Designing a nanobody against ribosomal protein uL13

The binder covered a surface of uL13, a protein of the large ribosomal subunit, here from the Parcubacteria group. That surface comprises a strand near the N-terminus, one face of a helix, and a lysine-rich loop beyond it. All structures and binding effects described here come from computation, and none was measured.

Target: MTMARIIHTIDAADKIAGRLASQIAVLLQGKHKPSYQPNIDGGDAVHIENAGKMRFSGKKLEKKVYHRFTGYPGGIRTTRLSELFENRPEHVLRMMVQNMLPKNKLRNGMLKRLSFVKDKK

Starting nanobody: QVQLQESGGGLVQAGGSLRLSCAASGSISEMDIMGWYRQAPGKQREFVAISLIFGSTYAGSVKGRFTISRDNAKNTVYLQMNSLEPEDTAVYYCNVVQLRNKYWGQGTQVTVSA

This is the structural model for those sequences.
Amino acid sequence: MTMARIIHTIDAADKIAGRLASQIAVLLQGKHKPSYQPNIDGGDAVHIENAGKMRFSGKKLEKKVYHRFTGYPGGIRTTRLSELFENRPEHVLRMMVQNMLPKNKLRNGMLKRLSFVKDKK
Amino acid sequence: QVQLQESGGGLVQAGGSLRLSCAASGSISEMDIMGWYRQAPGKQREFVAISLIFGSTYAGSVKGRFTISRDNAKNTVYLQMNSLEPEDTAVYYCNVVQLRNKYWGQGTQVTVSA
Repeated sequence: MTMARIIHTIDAADKIAGRLASQIAVLLQGKHKPSYQPNIDGGDAVHIENAGKMRFSGKKLEKKVYHRFTGYPGGIRTTRLSELFENRPEHVLRMMVQNMLPKNKLRNGMLKRLSFVKDKK
Repeated sequence: QVQLQESGGGLVQAGGSLRLSCAASGSISEMDIMGWYRQAPGKQREFVAISLIFGSTYAGSVKGRFTISRDNAKNTVYLQMNSLEPEDTAVYYCNVVQLRNKYWGQGTQVTVSA
């Protein structure tokens, strides 16, 4: 494939996280391109600003939880969305996008093209 | 289903301007991605511009000359094309991209004479 990847710089401030994640997933897959083929990783790169300023619809921030098997003593771990978003907003958006991508061999490459611009402090 | 209607194409001399419009109807949301692509004779369809909920992205060859804008109340995307050059001659296509579907318009011809 000779098509150049496009870099999309996106300000996440005041955007509903689920809606933003959906657009990011389309861009990373390249579904917006006429040349899209599901077995070829021809998607774009996405750079996110201000992930910590995202909003959530309804009461998801208060009520959503994540369950993970940690692989260490203590077994299953439960983390609230509010806690994860407060501490790691970039990770929250990345997880949401990951869940919207096809579970195939191209997914990790697509996710590597999602990056976050560090806020100046 | 989504239906797309492009308009605003035509013949223009080099250095001139045109404004393309694309009205979308049917099952469409302001969250859906709208954009413009073009296809010159004998070439592959290429990216021109895309309108996202938070901004716009342009092909390098049109950046600074073309401006995409969107009126969400009318579900219409526009392409303002300034400083047109003969190499901009192409059929311009609007598209709408949803998570599971994409739709194309029938295209509008833009011809730029030297």

Residues are numbered sequentially along each chain, without an antibody numbering scheme. At the start, the binder's CDR2 lay across the target strand and helix, CDR1 met the helix, and CDR3 and several framework residues held the loop from Lys31 to Pro34. Each step changed the running best and was compared with it.

1. V97I/L99V, both in CDR3, was expected to leave binding about as it was. Binder Val97 had packed on target His32, and the longer isoleucine also reached Val26 and Lys31. Val99 kept the backbone hydrogen bond to target Lys31, which needs no particular side chain, and added contact with Ser22. The extra packing brought no clear benefit, so the starting design remained the running best.

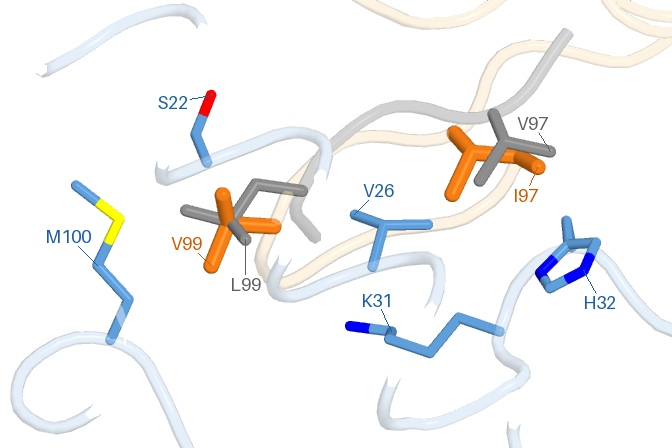
V97I/L99V beside target Ser22, Val26, Lys31 and His32, with old side chains gray, new ones orange and target residues blue. Here and below, any dashes link polar atoms that lie close in one sampled model; the description keeps to bonds found in a majority of the models.

2. I53R/T57Q, in CDR2, was likely a setback. Binder Ile53 had packed on Gln23 of the target helix, while Thr57 both packed on and hydrogen-bonded to His8 of the strand. The variant could not be placed reliably, so its contacts were unknown. Arginine may have been unwelcome near the target's basic Lys15 and Arg19, or glutamine too long to reproduce threonine's bond.

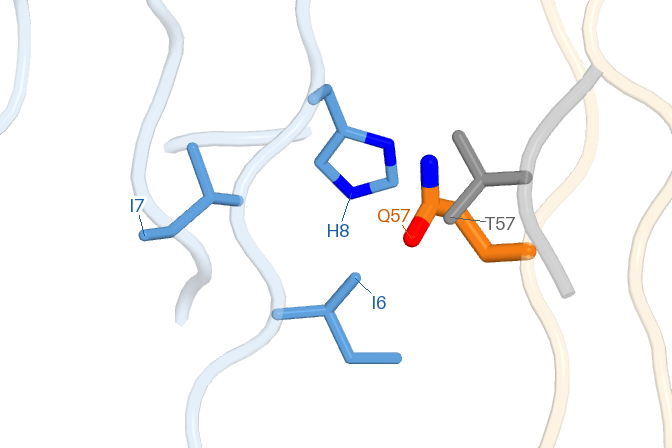
T57Q with target Ile6, Ile7 and His8.

3. With T57Q/Q98I introduced into the binder, predicted binding weakened. Again no dependable complex emerged. Binder Gln98, in CDR3, had only grazed target Val26 and had little to lose. Suspicion therefore fell on the change shared with step 2, which removed the short hydroxyl side chain facing target His8.

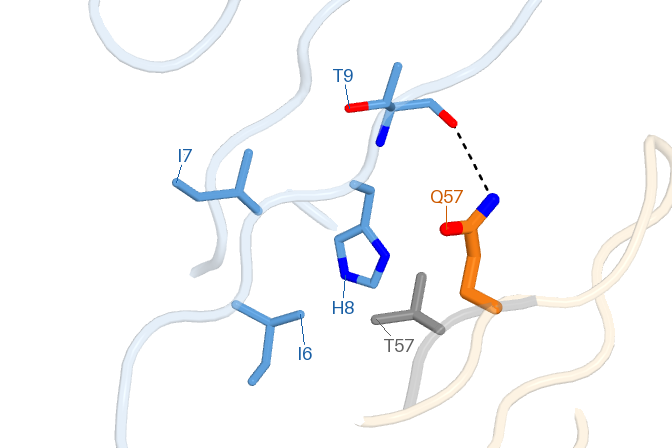
T57Q against the target strand from Ile6 to Thr9.

4. Per the model, binding after L52R/T57P moved downward. Binder Leu52, in CDR2, had rested on target Gln23 and Leu27, a patch that suits a compact hydrocarbon better than a long, charged chain. Proline at 57 offered no hydroxyl for target His8 and would also constrain the backbone. Either could explain why the binder's position became uncertain.

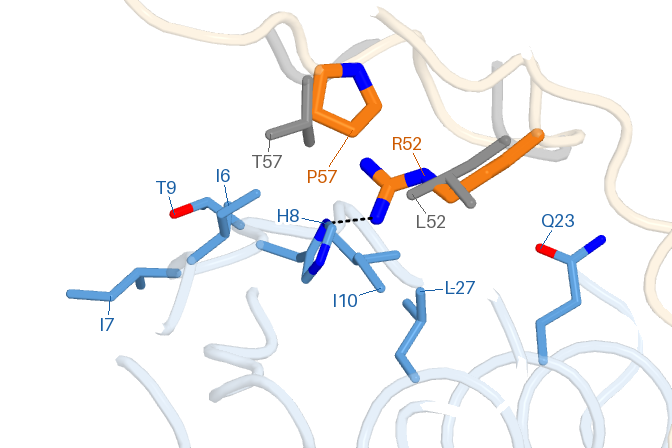
L52R/T57P with target His8, Ile10, Gln23 and Leu27.

5. F54I/Q98L made the binder engage the target no differently, as far as the prediction could tell. Ile54, in CDR2, covered the same target residues as phenylalanine had (Ile10, Lys15 and Leu20), suggesting that the aromatic ring was dispensable. Leu98 found no lasting partner. Framework Tyr37 and Gln44 picked up contacts with the target's N-terminal methionines, but the running best stood.

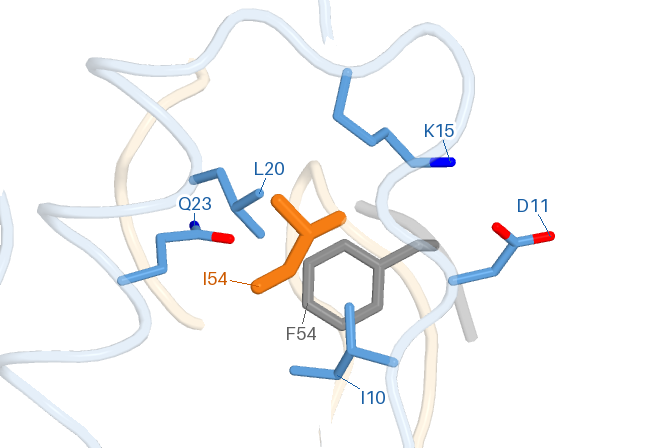
F54I near target Ile10, Lys15 and Leu20.

6. Following M31E/K102Q, the target was predicted to be bound about as well as by the running best. In CDR1, Glu31 kept methionine's packing on target Arg19 and its backbone hydrogen bond to Gln23, and added a salt bridge to Arg19. In CDR3, Lys102 had hydrogen-bonded to the backbone of target Lys31 and Lys33, whereas glutamine here only brushed Lys31. A gain and a loss may have cancelled, or both may have been small. Neither change was kept.

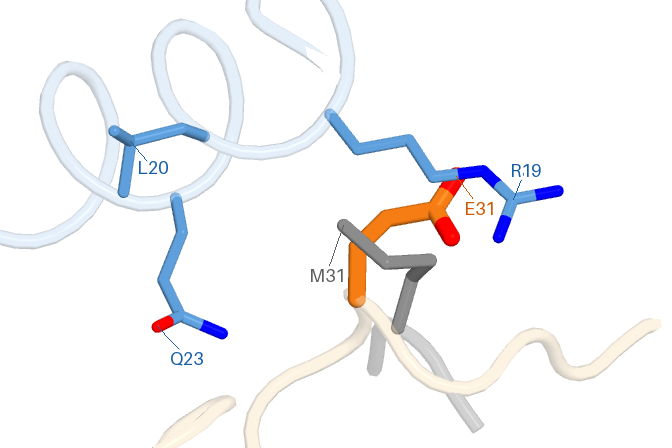
M31E with target Arg19, Leu20 and Gln23.

7. L52S/I53S was expected to weaken binding. These neighbouring binder residues had supplied hydrophobic packing against the target helix, both at Gln23 and Leu52 also at Leu27. Serines are probably too small and polar to cover that surface, and the variant had no well-defined binding mode.

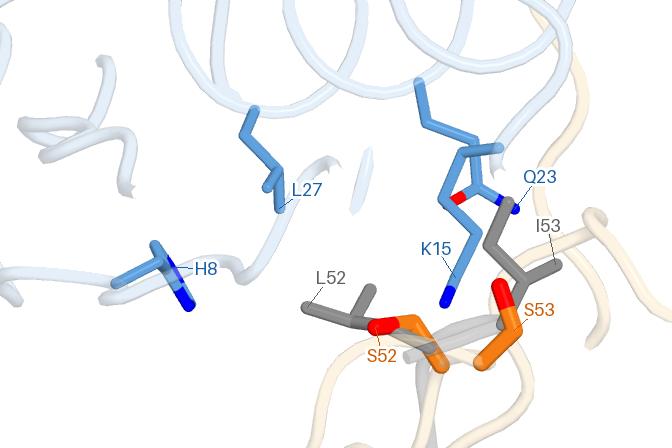
L52S/I53S facing target His8, Lys15, Gln23 and Leu27.

8. L52E/F54Y was likely a loss, and it too left the complex unresolved. Glutamate would bring a carboxylate up to target Leu27, where shielding it from water should be costly. Tyrosine added a hydroxyl to the binder ring that had lain on target Ile10, Lys15 and Leu20. Their separate effects could not be read.

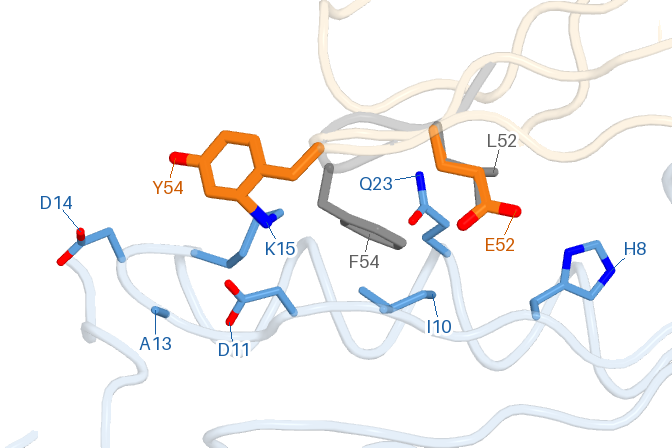
L52E/F54Y with target His8, Ile10, Lys15 and Gln23.

9. When R100N/K102Q was introduced into CDR3, predicted binding improved. Binder Arg100 had had no stable partner, and asparagine made only light contact with target Lys31. Gln102, unlike in step 6, preserved the hydrogen bonds to the backbone of target Lys31 and Lys33. With contacts so little altered, a plausible explanation is reduced positive charge opposite a lysine-rich loop. Both changes were carried forward in the new running best.

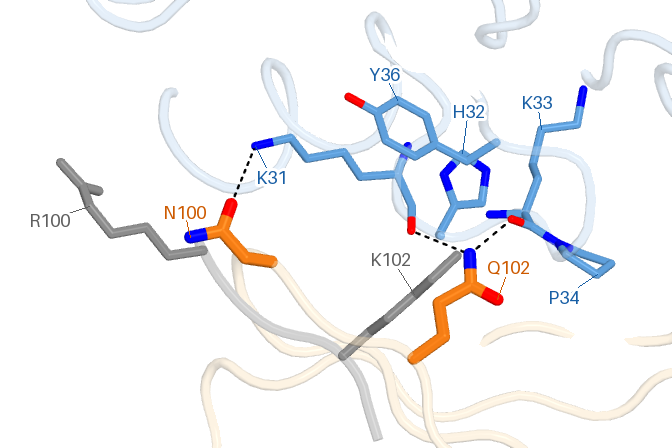
R100N/K102Q beside the target loop, including Lys31, His32, Lys33 and Pro34.

10. In the model, V97T/Q102F moved binding downward. Binder Thr97 touched target Val26, Lys31 and His32, much as isoleucine had in step 1. Phe102, having no side-chain donor, gave up the bonds to the target backbone and merely skimmed Lys31. Binder Leu99 regained a backbone hydrogen bond to target Lys31, but Ile50 lost its packing on His32. The missing bonds at 102 may have contributed, though step 6 had lost them without a net penalty.

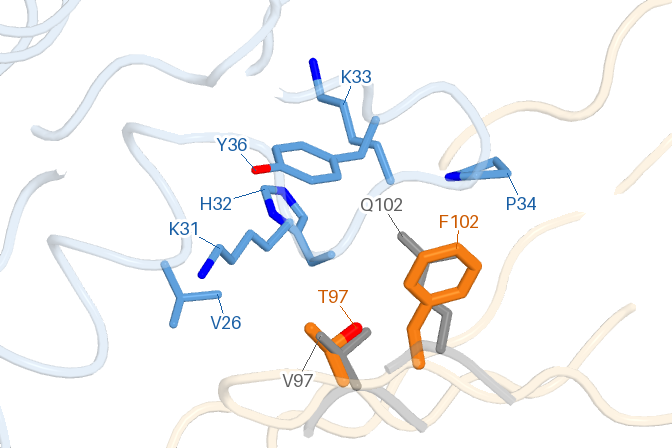
V97T/Q102F with target Val26, Lys31, His32 and Lys33.

11. L52T/F54Y made the binder a poorer predicted partner for the target. Threonine is uncharged, but it is shorter and more polar than leucine and may not have reached target Gln23 and Leu27. No trustworthy placement was found. Since Tyr54 was present both here and in step 8, it could share the blame.

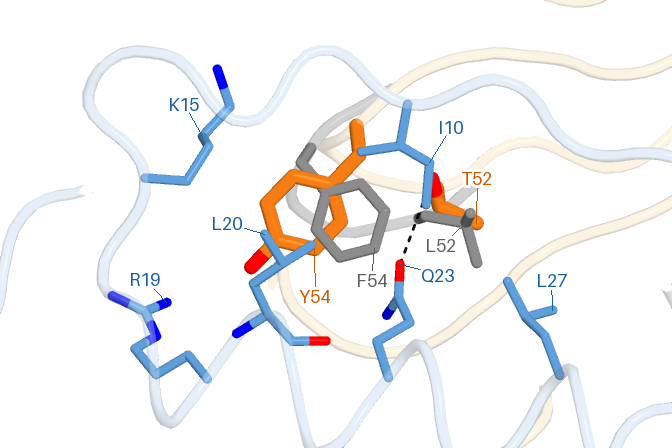
L52T/F54Y near target Ile10, Leu20, Gln23 and Leu27.

12. Following L52N/Q102Y, the target was expected to be bound far worse than by the running best. The pair disturbed two separate parts of the interface, replacing the leucine on the target helix with a polar amide and the glutamine at the target loop with a bulky ring. Loss of both holds would account for the lack of a convincing complex.

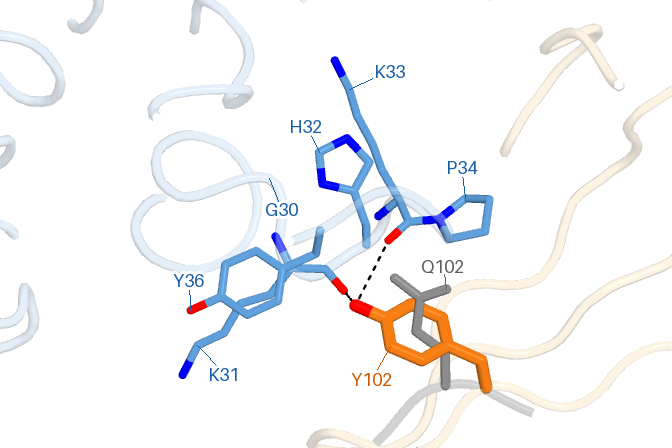
Q102Y with target Lys31, His32, Lys33 and Pro34.

13. I50E/L99Y was predicted to weaken binding greatly, and the binder's placement was again doubtful. Ile50, in CDR2, had packed on target His32, while Leu99 hardly met target Lys31 in the running best. A partly buried charge at 50 seems the likelier problem, although tyrosine could also have crowded the loop.

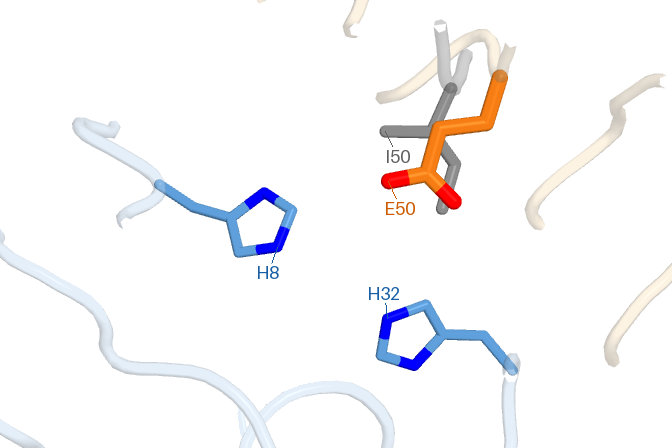
I50E with target His8 and His32.

14. I50V/T57V was likely a major setback. Both changes were chemically modest: binder position 50 lost one methylene beside target His32, and position 57 exchanged its hydroxyl for a methyl, forfeiting the side-chain hydrogen bond to target His8. No reliable structure was available to separate them, but the result suggests that at least one of these histidine contacts needs a close match.

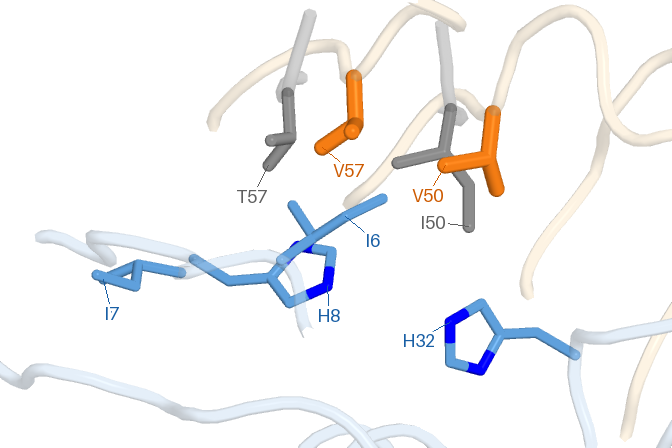
I50V/T57V with target Ile6, His8 and His32.

15. Introducing I33S/L52Q weakened computed binding sharply. Binder Ile33, in CDR1, had packed on target Val26, next to Leu52 on target Gln23 and Leu27. Making both polar presumably left the hydrophobic face of the helix poorly covered, and the model settled on no clear arrangement.

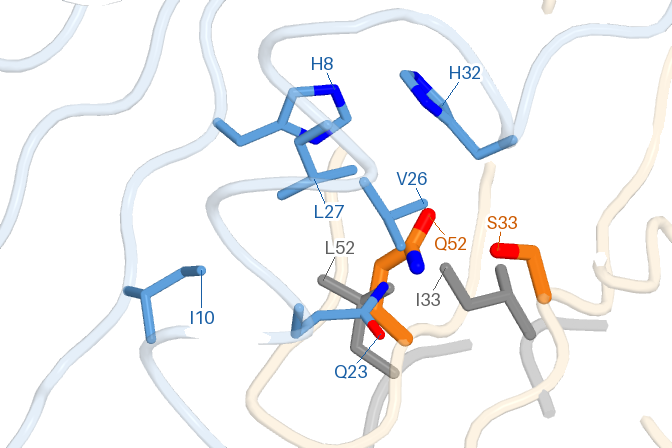
I33S/L52Q facing target Gln23, Val26 and Leu27.

16. Per the model, binding after E30D/F54G moved strongly upward. In CDR1, the shorter Asp30 lost glutamate's salt bridge to target Arg19 and only grazed Gln23. Gly54 surrendered the ring's packing on target Ile10, Lys15, Leu20 and Gln23, but formed a backbone-to-backbone hydrogen bond with Asp11. Its neighbours also gained packing: binder Ile33 on target Leu27, Leu52 on His8, and Ile53 on Lys15. Removing the ring probably let CDR2 sit closer, though neither change was tested alone. This became the running best.

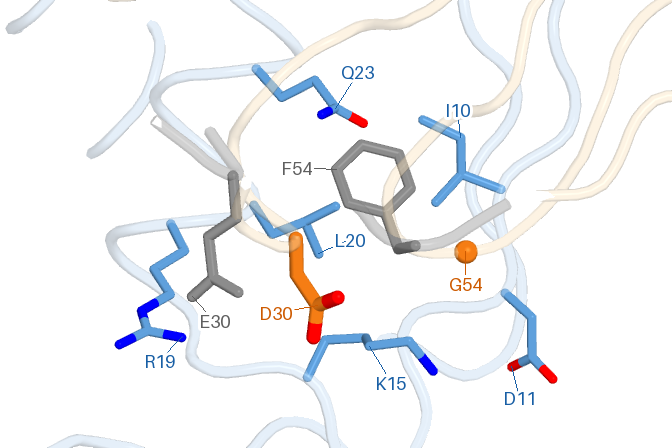
E30D/F54G with target Ile10, Asp11, Lys15, Arg19 and Gln23.

17. L52Y/G54T made the binder much worse in its predicted hold on the target. Tyr52 kept contact with target His8 and Ile10 but lost Gln23 and Leu27 on the helix. Thr54 packed on target Ile10 and Lys15 in place of the backbone bond to Asp11, and binder Ile53 came away from Lys15. The added bulk seems to have spoiled the close fit, which a new bond from binder Asn95 to the backbone of target His32 did not offset.

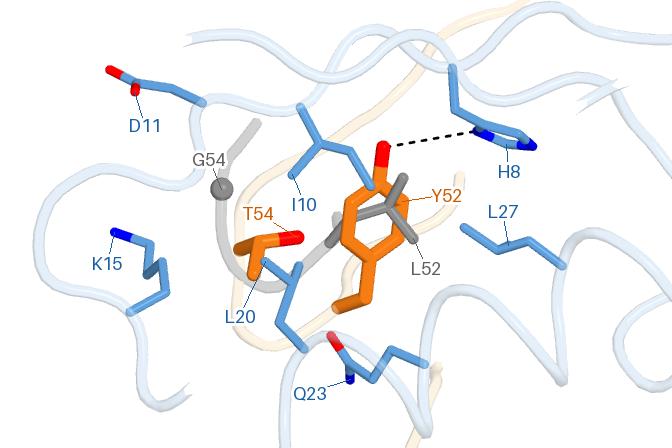
L52Y/G54T with target His8, Ile10, Asp11, Gln23 and Leu27.

18. Following G54F/Q102K, which restored two starting residues, the target was predicted to be bound far less well. Phe54 returned to target Ile10, Lys15 and Leu20, but the Asp11 bond disappeared, as did the packing of binder Ile33 on Leu27 and Ile53 on Lys15. Lys102 bonded to the backbone of target Lys33 but no longer to Lys31. Asp30 was still present, which supports glycine as the source of the gain in step 16, although the lysine may have contributed to this drop.

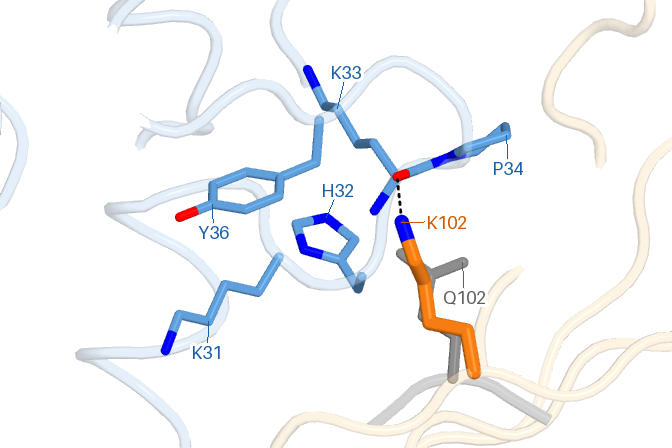
Q102K with target Lys31, His32 and Lys33.

19. G55Q/Q102D was expected to weaken binding severely. In CDR2, Gln55 made only glancing contacts along target Ile7 to Thr9, where glycine had just touched Thr9. Asp102 lost steady contact with the loop: its charge might seem to suit the target's lysines, but a carboxylate cannot donate hydrogen bonds to backbone carbonyls. The binder shifted, Leu52 leaving target Ile10 and Gln23, and framework Phe47 moving from Ile6 to Met3 and Pro34. Either change could have caused the displacement.

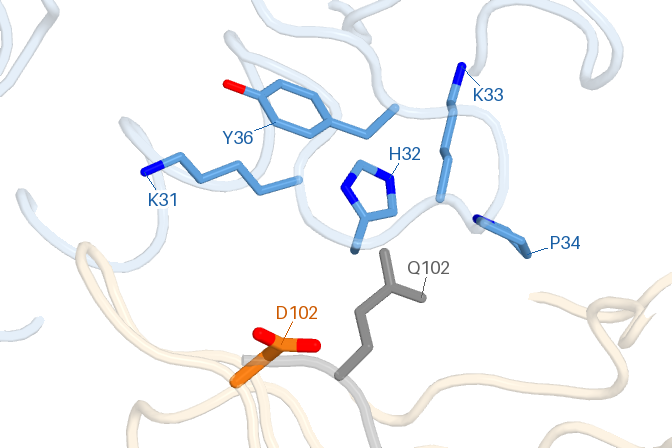
Q102D beside target Lys31, His32, Lys33 and Pro34.

The best design overall came from step 16 and carried E30D/F54G/R100N/K102Q. It had a confidently modelled interface and was predicted to bind far better than the start.

Final nanobody: QVQLQESGGGLVQAGGSLRLSCAASGSISDMDIMGWYRQAPGKQREFVAISLIGGSTYAGSVKGRFTISRDNAKNTVYLQMNSLEPEDTAVYYCNVVQLNNQYWGQGTQVTVSA

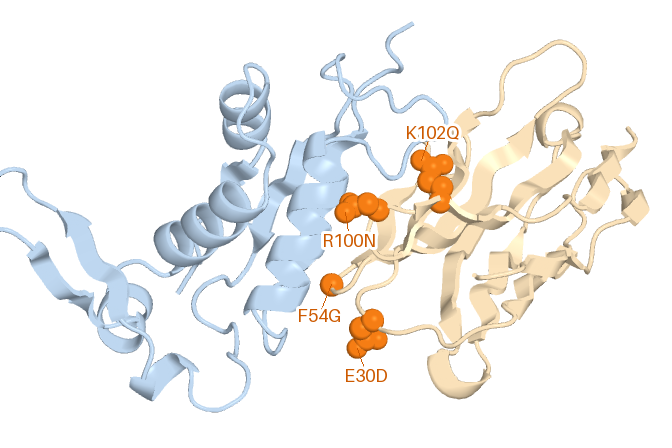
The final complex, with the target pale blue, the binder pale orange and side chains that differ from the start as orange spheres.

For this target, the predictions favored a close-fitting CDR2. Binder Leu52 bridged target His8 and Ile10 on the strand and Gln23 and Leu27 on the helix, with Ile53 and Ile33 extending the aliphatic cover. Glycine at 54 allowed a backbone bond to target Asp11. The target's histidines were well served by Thr57, with its hydroxyl at His8, and by Ile50 and Val97 at His32. Framework Tyr37, Phe47 and Trp104 held target His32, Ile6 and Pro34 but were never varied.

Opposite the basic loop, the predictions favored neutral amides: asparagine at binder position 100 and glutamine at 102, the latter bonding to the target backbone. They argued against polar, charged or aromatic replacements for Leu52, changes to Ile50 or Thr57, bulk at 54 and possibly 55, and aromatic or acidic residues at 102. Because changes came in pairs, these preferences are inferences, best supported where they recurred, as at 52 and 57. Extra packing from binder position 97 and salt bridges to target Arg19 offered no clear predicted advantage.